# Mutating an antibody Fv against the PDZ domain of cytohesin-interacting protein

The antibody Fv considered here covers a helix, the edges of nearby strands and several loops on the PDZ domain of human cytohesin-interacting protein. This surface mixes small polar residues with charged and hydrophobic ones.

Target: LVTVEKQDNETFGFEIQSYRPQNQNACSSEMFTLICKIQEDSPAHCAGLQAGDVLANINGVSTEGFTYKQVVDLIRSSGNLLTIETLNGT

Starting design: VH: EVQLVQSGAEVKKPGSSVKVSCKASGGTFDYSVISWVRQAPGQGLEWMGGILPNLNIANYAQKFQGRVTITADESTSTAYMELSSLRSEDTAVYYCARLKQINSPIDIWGQGTLVTVSS VL: NFMLTQPHSVSESPGKTVTISCTRSSGSIGIFYVYWYQQRPGSAPTTVIYRNTNRPSGVPDRFSGSIDSSSNSASLTISGLKTEDEADYYCQSRGLLALLLVFGGGTKLTVL

This is the structural model for those sequences.
Amino acid sequence: LVTVEKQDNETFGFEIQSYRPQNQNACSSEMFTLICKIQEDSPAHCAGLQAGDVLANINGVSTEGFTYKQVVDLIRSSGNLLTIETLNGT
Amino acid sequence: EVQLVQSGAEVKKPGSSVKVSCKASGGTFDYSVISWVRQAPGQGLEWMGGILPNLNIANYAQKFQGRVTITADESTSTAYMELSSLRSEDTAVYYCARLKQINSPIDIWGQGTLVTVSS
Amino acid sequence: NFMLTQPHSVSESPGKTVTISCTRSSGSIGIFYVYWYQQRPGSAPTTVIYRNTNRPSGVPDRFSGSIDSSSNSASLTISGLKTEDEADYYCQSRGLLALLLVFGGGTKLTVL
């Protein structure tokens, strides 16, 4: 669990993309949200988020199956505080 | 200016249901959360549940899980709270309240709806 | 889940200072913001402190909020008490569950 807090006049400092696991069933595979970029010295960087992390939960809301727009809307609904659960280990 | 206007007071029998509406006038829901909080006579504030209308995500206090349903209609900027299987202890003022975002304060309270449950 | 514990009542004379505590039973008070609400009889609550220490526009600067991590508590301090400050005060915070709000039990402030 990672907590990221920012000020009104700054960004969290990460970028996301949607991905679908490439194993077999594209019709039913759920989209996941991946952090693709972390800005150095940003709130996200200082909180310990890393590129490659999979965002599983934001502020108690599961993001599995969310489109890119839905995740962006959730982040916009979150204000200055994100409590994030990540899935990968690095 | 956004205001939350709730439906009027209701008197109900035990075992029935009540549905309270909460209309946002002067604006839309945008990214806000609508939360429902009740207050029994002489008692404190009790959170019942809330909804994030833009993603249609609702969650409820465990005490009310199974008896409460919270919905929203973005086209009319109206949220609803329905409480079923009413008992006398459900007599309270029911407030809807807006948070601009998930981790914001409540910045707008509705005027409250008195629901009286008596036989 | 967690609870927020407040004193049931406090009283003090006009012009003096009162502090109302709000203690979190589990999880760190410092992770989630604390909010304070004032409720006068017959009225809906209004926000007097948000995000631990900030005042909304229109709230007098004699209202202040603070956090004490060592006691896992927040405090609302009202200086220069006026008779119009007589009201019930609630702290509120959230936890990990989506959209969850937890209110303290409330504190009745009497200005004598």

The heavy variable domain (VH) lies mainly along the target helix, from Gln70 to Ser78, while the light domain (VL) reaches Glu5, Asp8, Leu81 and Thr83. Numbering is sequential along each chain, and residues without a VH or VL label belong to the target. All structures and changes in binding come from computation, not experiment. Each round mutates the working design, the best found so far.

## Round 1: VH Q101E and VL A98L

VH Gln101 hydrogen-bonds to the Arg76 backbone and rests against Ser77 and Gly79, while VL Ala98 sits on Gly60. Predicted affinity falls sharply, and the model cannot place the Fv reliably. A carboxylate may suit that backbone poorly, or leucine may crowd Gly60, but the effects cannot be separated.

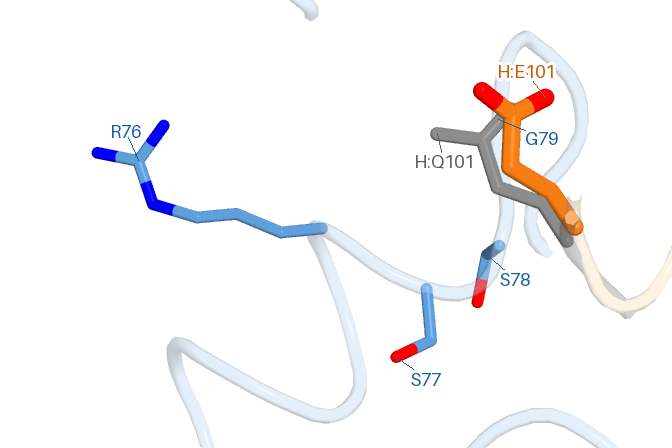
VH Q101E, with the old side chain in gray, the new one in orange and target residues Arg76 to Gly79 in blue. In every panel, a dashed line is a polar contact in that particular model; the discussion ignores those that don't recur across predictions.

## Round 2: VH L55Q and VL Y33M

VH Leu55 lies against Gln70, Asp73 and Leu74; VL Tyr33 hydrogen-bonds to Glu5 and touches Leu81. The pair comes out far behind in the prediction, again without a dependable binding geometry. One mutation makes a hydrophobic contact polar and the other removes a hydroxyl, so either could be responsible.

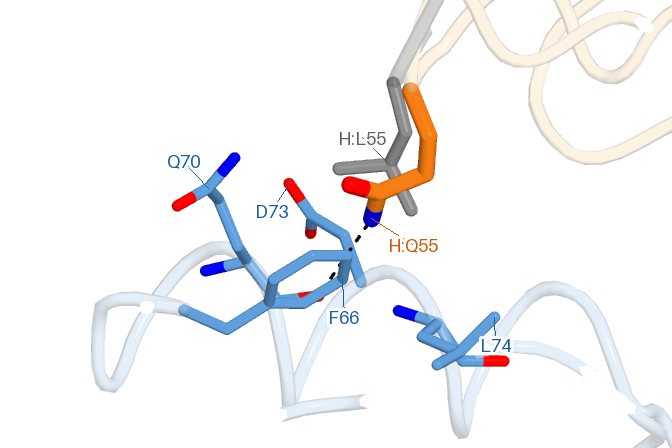
VH L55Q beside Phe66, Gln70, Asp73 and Leu74.

## Round 3: VH L55N and VL R94Q

The same helix-facing VH leucine becomes asparagine, and VL Arg94, which only grazes Asn59 and Thr83, becomes glutamine. The result is a large fall in predicted affinity.

VH Asn55 hydrogen-bonds to the backbones of Gln70 and Leu74, but VH Leu52 loses its contact with Ser77, and VH Asn54 and VH Gln101 lose their hydrogen bonds. VL Gln94 makes no lasting contact. Together with round 2, this suggests that the helix prefers a hydrophobic residue at VH 55, although neither round isolates it.

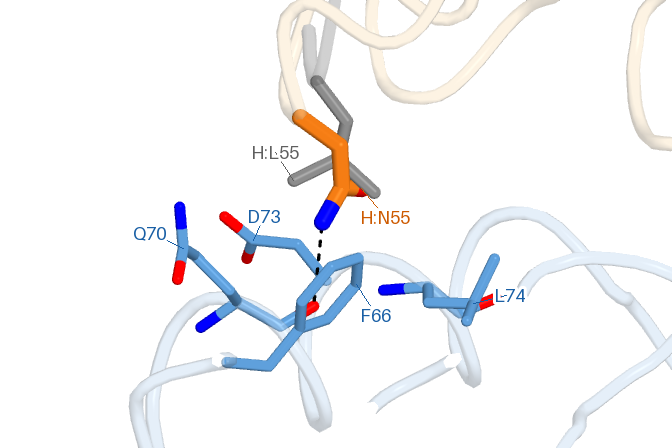
VH L55N with Phe66, Gln70, Asp73 and Leu74.

## Round 4: VH N54H and VH I102T

Both original residues hydrogen-bond to Ser77, VH Ile102 doing so backbone to backbone while also touching Asn59. The prediction puts this variant far behind.

VH His54 contacts Asp73 instead of Ser77. VH Thr102 keeps the backbone bond and adds another to Ser77, but gives up the isoleucine's packing. Other contacts shift too, with VH Tyr31 no longer lying against Arg76, so the cost may come from a wider disturbance along the helix.

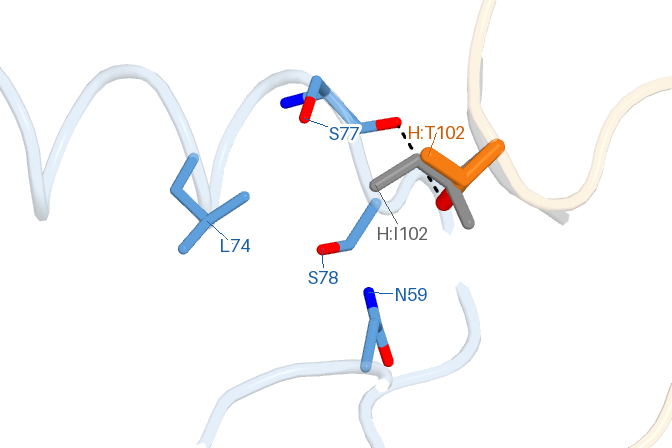
VH I102T among Asn59, Leu74, Ser77 and Ser78.

## Round 5: VH Y31H and VL I31T

VH Tyr31 covers Asp73, Arg76 and Ser77 and hydrogen-bonds to Arg76, whereas VL Ile31 merely brushes Thr3 and Leu81. Predicted affinity holds about level, and the starting sequence remains the working design.

VH His31 still meets Arg76 and Ser77, now hydrogen-bonding to the serine, and VL Thr31 stays peripheral. A smaller polar ring apparently does much of tyrosine's job.

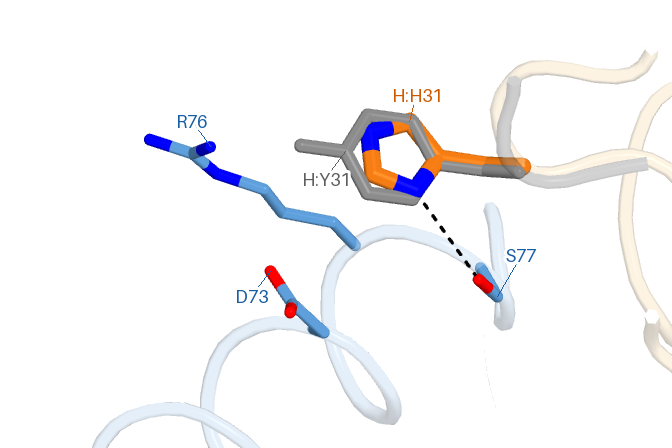
VH Y31H next to Asp73, Arg76 and Ser77.

## Round 6: VL F32L

VL Phe32 rests on Thr83. With leucine in its place, predicted affinity rises, and the mutation enters the working design.

VL Leu32 itself scarcely reaches Leu81 and Thr83. However, VL Arg94 now lies against Asn59 and hydrogen-bonds to both Asn59 and Thr83. Removing the ring probably gives the arginine room, an example of a mutation helping through a neighbour.

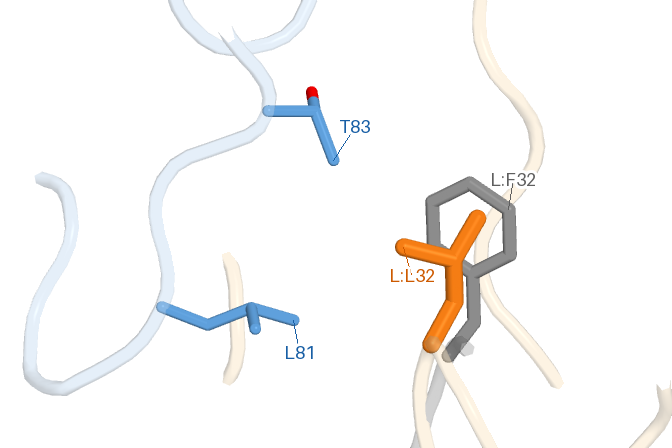
VL F32L near Leu81 and Thr83.

## Round 7: VH N54I and VH Q101Y

Two amides are replaced: VH Asn54, bonded to Ser77, and VH Gln101, bonded to the Arg76 backbone. The variant comes out slightly ahead in the prediction, and both mutations are kept.

VH Ile54 leans on Asp73, and VH Tyr101 spreads across Ser77, Ser78 and Gly79, small residues that leave space for a ring. Added packing plausibly offsets the lost hydrogen bonds, though neither mutation can be credited alone.

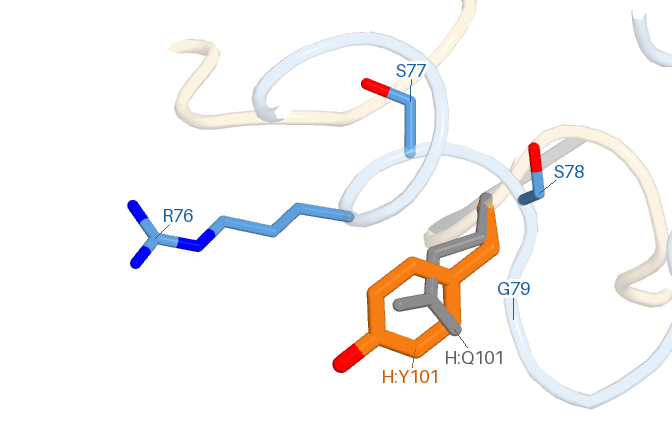
VH Q101Y alongside Arg76, Ser77, Ser78 and Gly79.

## Round 8: VH N103S and VL I31Q

VH Asn103 hydrogen-bonds to the backbones of Ser78 and Leu81; VL Ile31 lies at the fringe near Thr3 and Leu81. Predicted affinity is essentially unchanged, so neither mutation is kept.

Both new side chains make only glancing contact, but VL Ala98 gains a backbone hydrogen bond with Gly60, which may compensate for the lost bonds.

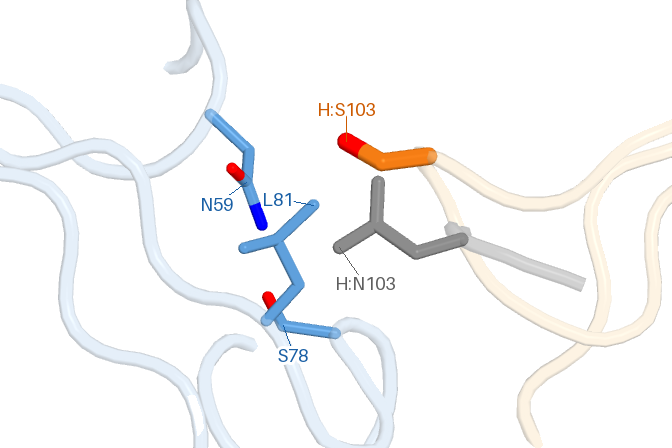
VH N103S with Asn59, Ser78 and Leu81.

## Round 9: VH N103S and VL Y33R

Serine again replaces the backbone-binding VH Asn103, this time with arginine for VL Tyr33, the partner of Glu5 and Leu81. The prediction is roughly a tie, and the working design stands.

VH Ser103 retains the bond to Ser78. VL Arg33 forms a salt bridge with Glu5 and still touches Leu81. Because pairing charges also strips water from them, a salt bridge need not outperform a neutral hydrogen bond.

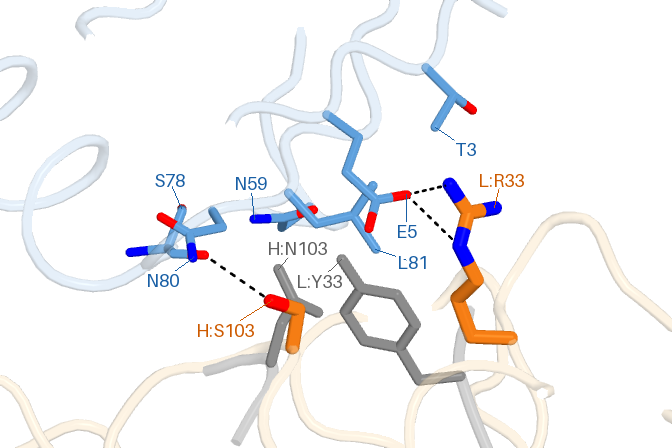
VH N103S and VL Y33R, with target residues including Glu5, Ser78 and Leu81.

## Round 10: VH I102S and VL R51H

VH Ile102 contacts Asn59 and Ser77, while VL Arg51 forms a salt bridge with Asp8 and touches Asn80. Predicted affinity hardly moves, and the pair is set aside.

VH Ser102 preserves the backbone bond to Ser77 and adds a second bond there, but VL His51 has no stable partner. The Asp8 salt bridge thus seems dispensable. Tolerance of serine also hints that threonine was not the main problem in round 4.

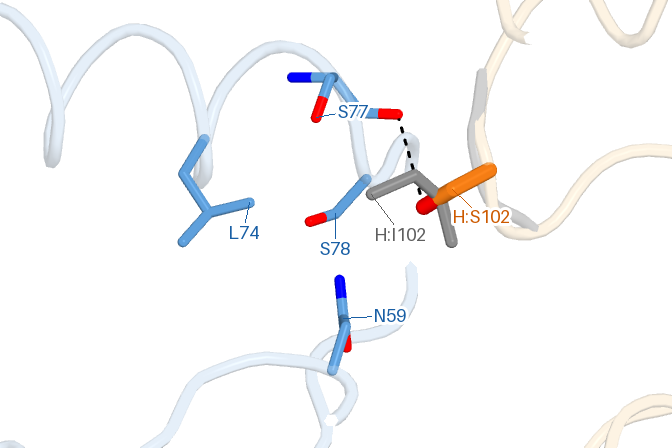
VH I102S amid Asn59, Leu74, Ser77 and Ser78.

## Round 11: VH Y31W and VH N103Q

Larger side chains replace VH Tyr31, bonded to Arg76, and VH Asn103, bonded to the Ser78 and Leu81 backbones. Predicted affinity falls.

VH Trp31 covers the same helix residues without the hydrogen bond. VH Gln103 bonds to Asn59 and Thr83 instead of the backbone, and VL Tyr33 loses its bond to Glu5. The new bonds apparently fail to repay these losses.

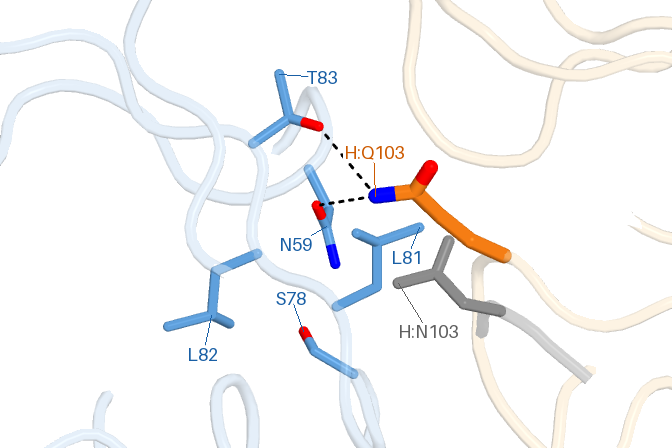
VH N103Q near Asn59, Ser78, Leu81 and Thr83.

## Round 12: VH Y101S and VH N103V

VH Tyr101 spans Ser77 to Gly79, and VH Asn103 holds the adjacent backbone. This variant comes out behind in the prediction.

VH Ser101 touches only Ser78, VH Val103 meets Leu81 without hydrogen bonding, and VH Ile102 parts from Asn59. The likely cause is that this VH loop loses packing and polar contacts at once.

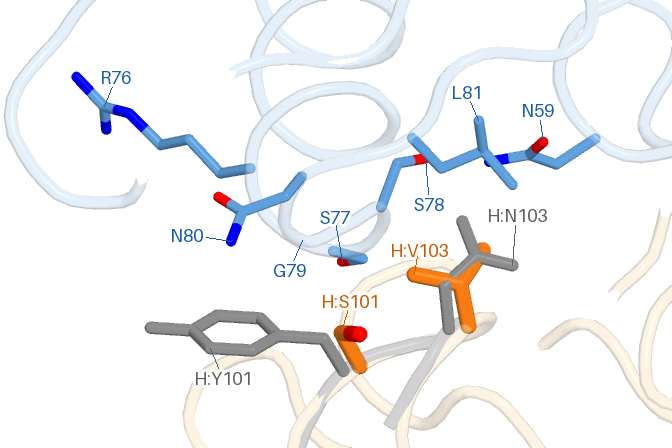
VH Y101S and VH N103V with Asn59 and the stretch from Arg76 to Leu81.

## Round 13: VH Y101I and VL A98Y

Isoleucine replaces the VH ring over Ser77 to Gly79, and tyrosine replaces VL Ala98 against Gly60. Predicted affinity falls steeply, and no trustworthy arrangement of the complex emerges. As in round 1, a bulky residue at VL 98 may not fit, but both rounds also alter VH 101.

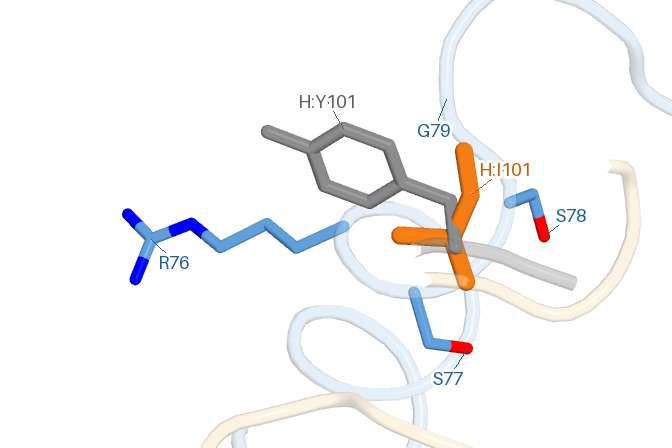
VH Y101I beside Arg76, Ser77, Ser78 and Gly79.

## Round 14: VH Y101Q and VL N54K

VH Tyr101, lying across Ser77 to Gly79, reverts to glutamine, while VL Asn54, which has no persistent target contact, becomes lysine. The variant draws about level in the prediction and is not adopted.

VH Gln101 recovers its bond to the Arg76 backbone, and VL Lys54 remains unengaged. Glutamine's hydrogen bond and tyrosine's broader packing appear to be of similar value.

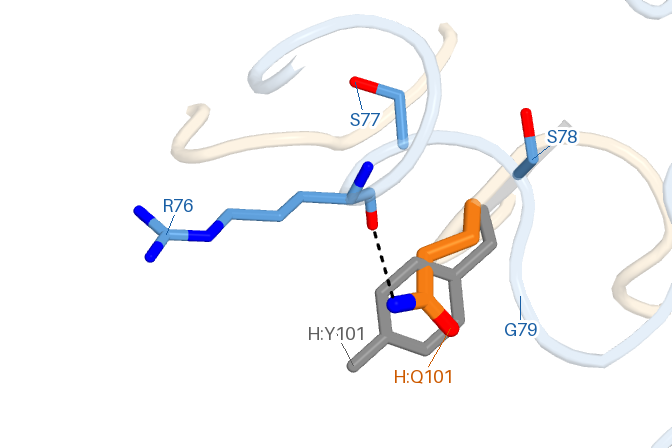
VH Y101Q with Arg76, Ser77, Ser78 and Gly79.

## Round 15: VH I54H and VH Y101Q

The same reversion now accompanies histidine in place of VH Ile54, which rests against Asp73. Here predicted affinity falls, leaving the working design as it is.

VH His54 adds a hydrogen bond to Asp73, and VH Gln101 behaves as before. Since the reversion is tolerated in round 14, histidine is the likelier cause, consistent with round 4. The contacts do not show why.

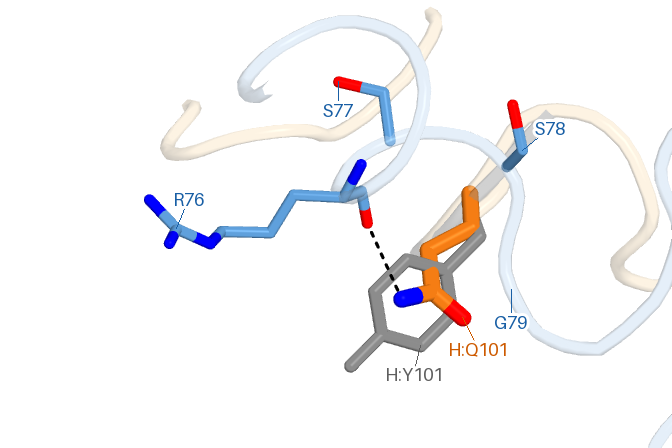
VH Y101Q next to the segment from Arg76 to Gly79.

## Round 16: VH A58T and VL L97E

VH Ala58 has no regular contact with the target, and VL Leu97 just skims Gly60. Predicted affinity rises slightly, and both mutations are carried forward.

VH Thr58 remains without a partner, and VL Glu97 only brushes Asn59 and Gly60, so the contacts leave this small gain unexplained.

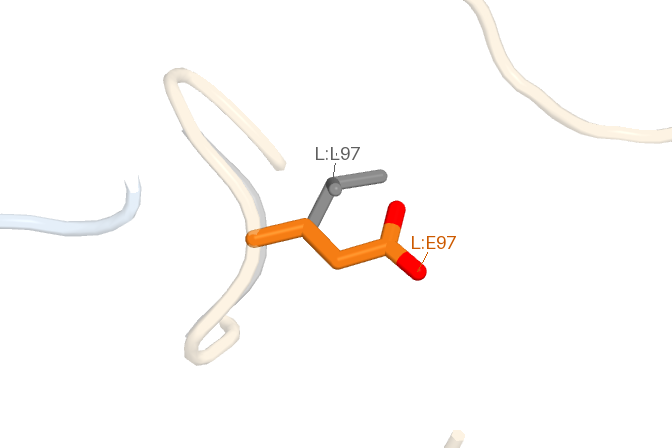
VL L97E, with no target residue near enough to be drawn.

## The resulting design

The best design combines VH N54I, A58T and Q101Y with VL F32L and L97E. It comes out far ahead of the start in the prediction, with a confidently modelled interface.

Final design: VH: EVQLVQSGAEVKKPGSSVKVSCKASGGTFDYSVISWVRQAPGQGLEWMGGILPILNITNYAQKFQGRVTITADESTSTAYMELSSLRSEDTAVYYCARLKYINSPIDIWGQGTLVTVSS VL: NFMLTQPHSVSESPGKTVTISCTRSSGSIGILYVYWYQQRPGSAPTTVIYRNTNRPSGVPDRFSGSIDSSSNSASLTISGLKTEDEADYYCQSRGLEALLLVFGGGTKLTVL

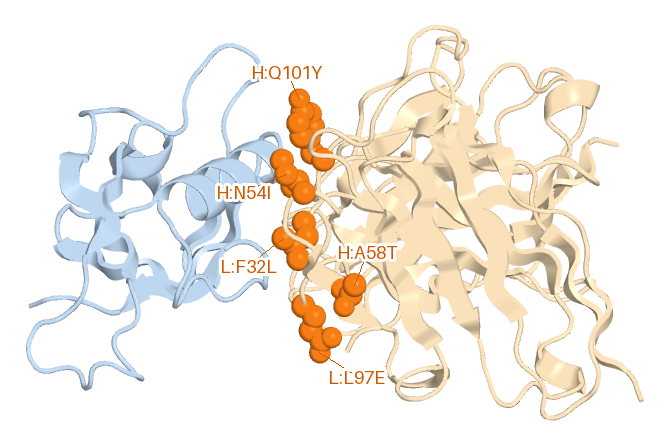
The final complex, with the target in pale blue, the Fv in pale orange and the mutated side chains as orange spheres.

## What this target wants from a binder

The predictions favor close packing along the helix around Ser77: a ring able to hydrogen-bond at VH 31, leucines at VH 52 and 55, and isoleucine at VH 54. VH 101 accepts tyrosine or glutamine. VH 102 binds Ser77 through its backbone with either isoleucine or serine, and VH 103 suits a short polar side chain, asparagine or serine.

Across the strands and loops, the predictions favor tyrosine or arginine at VL 33, facing Glu5. They also favor leucine over phenylalanine at VL 32, the only gain traced to a single mutation, probably because VL Arg94 can then engage Asn59 and Thr83.

The changes to avoid are inferred from paired mutations and are therefore less certain. Predicted affinity is lower in variants with histidine at VH 54, an amide at VH 55, glutamate, isoleucine or serine at VH 101, glutamine or valine at VH 103, tryptophan at VH 31, or a bulky residue at VL 98 against Gly60.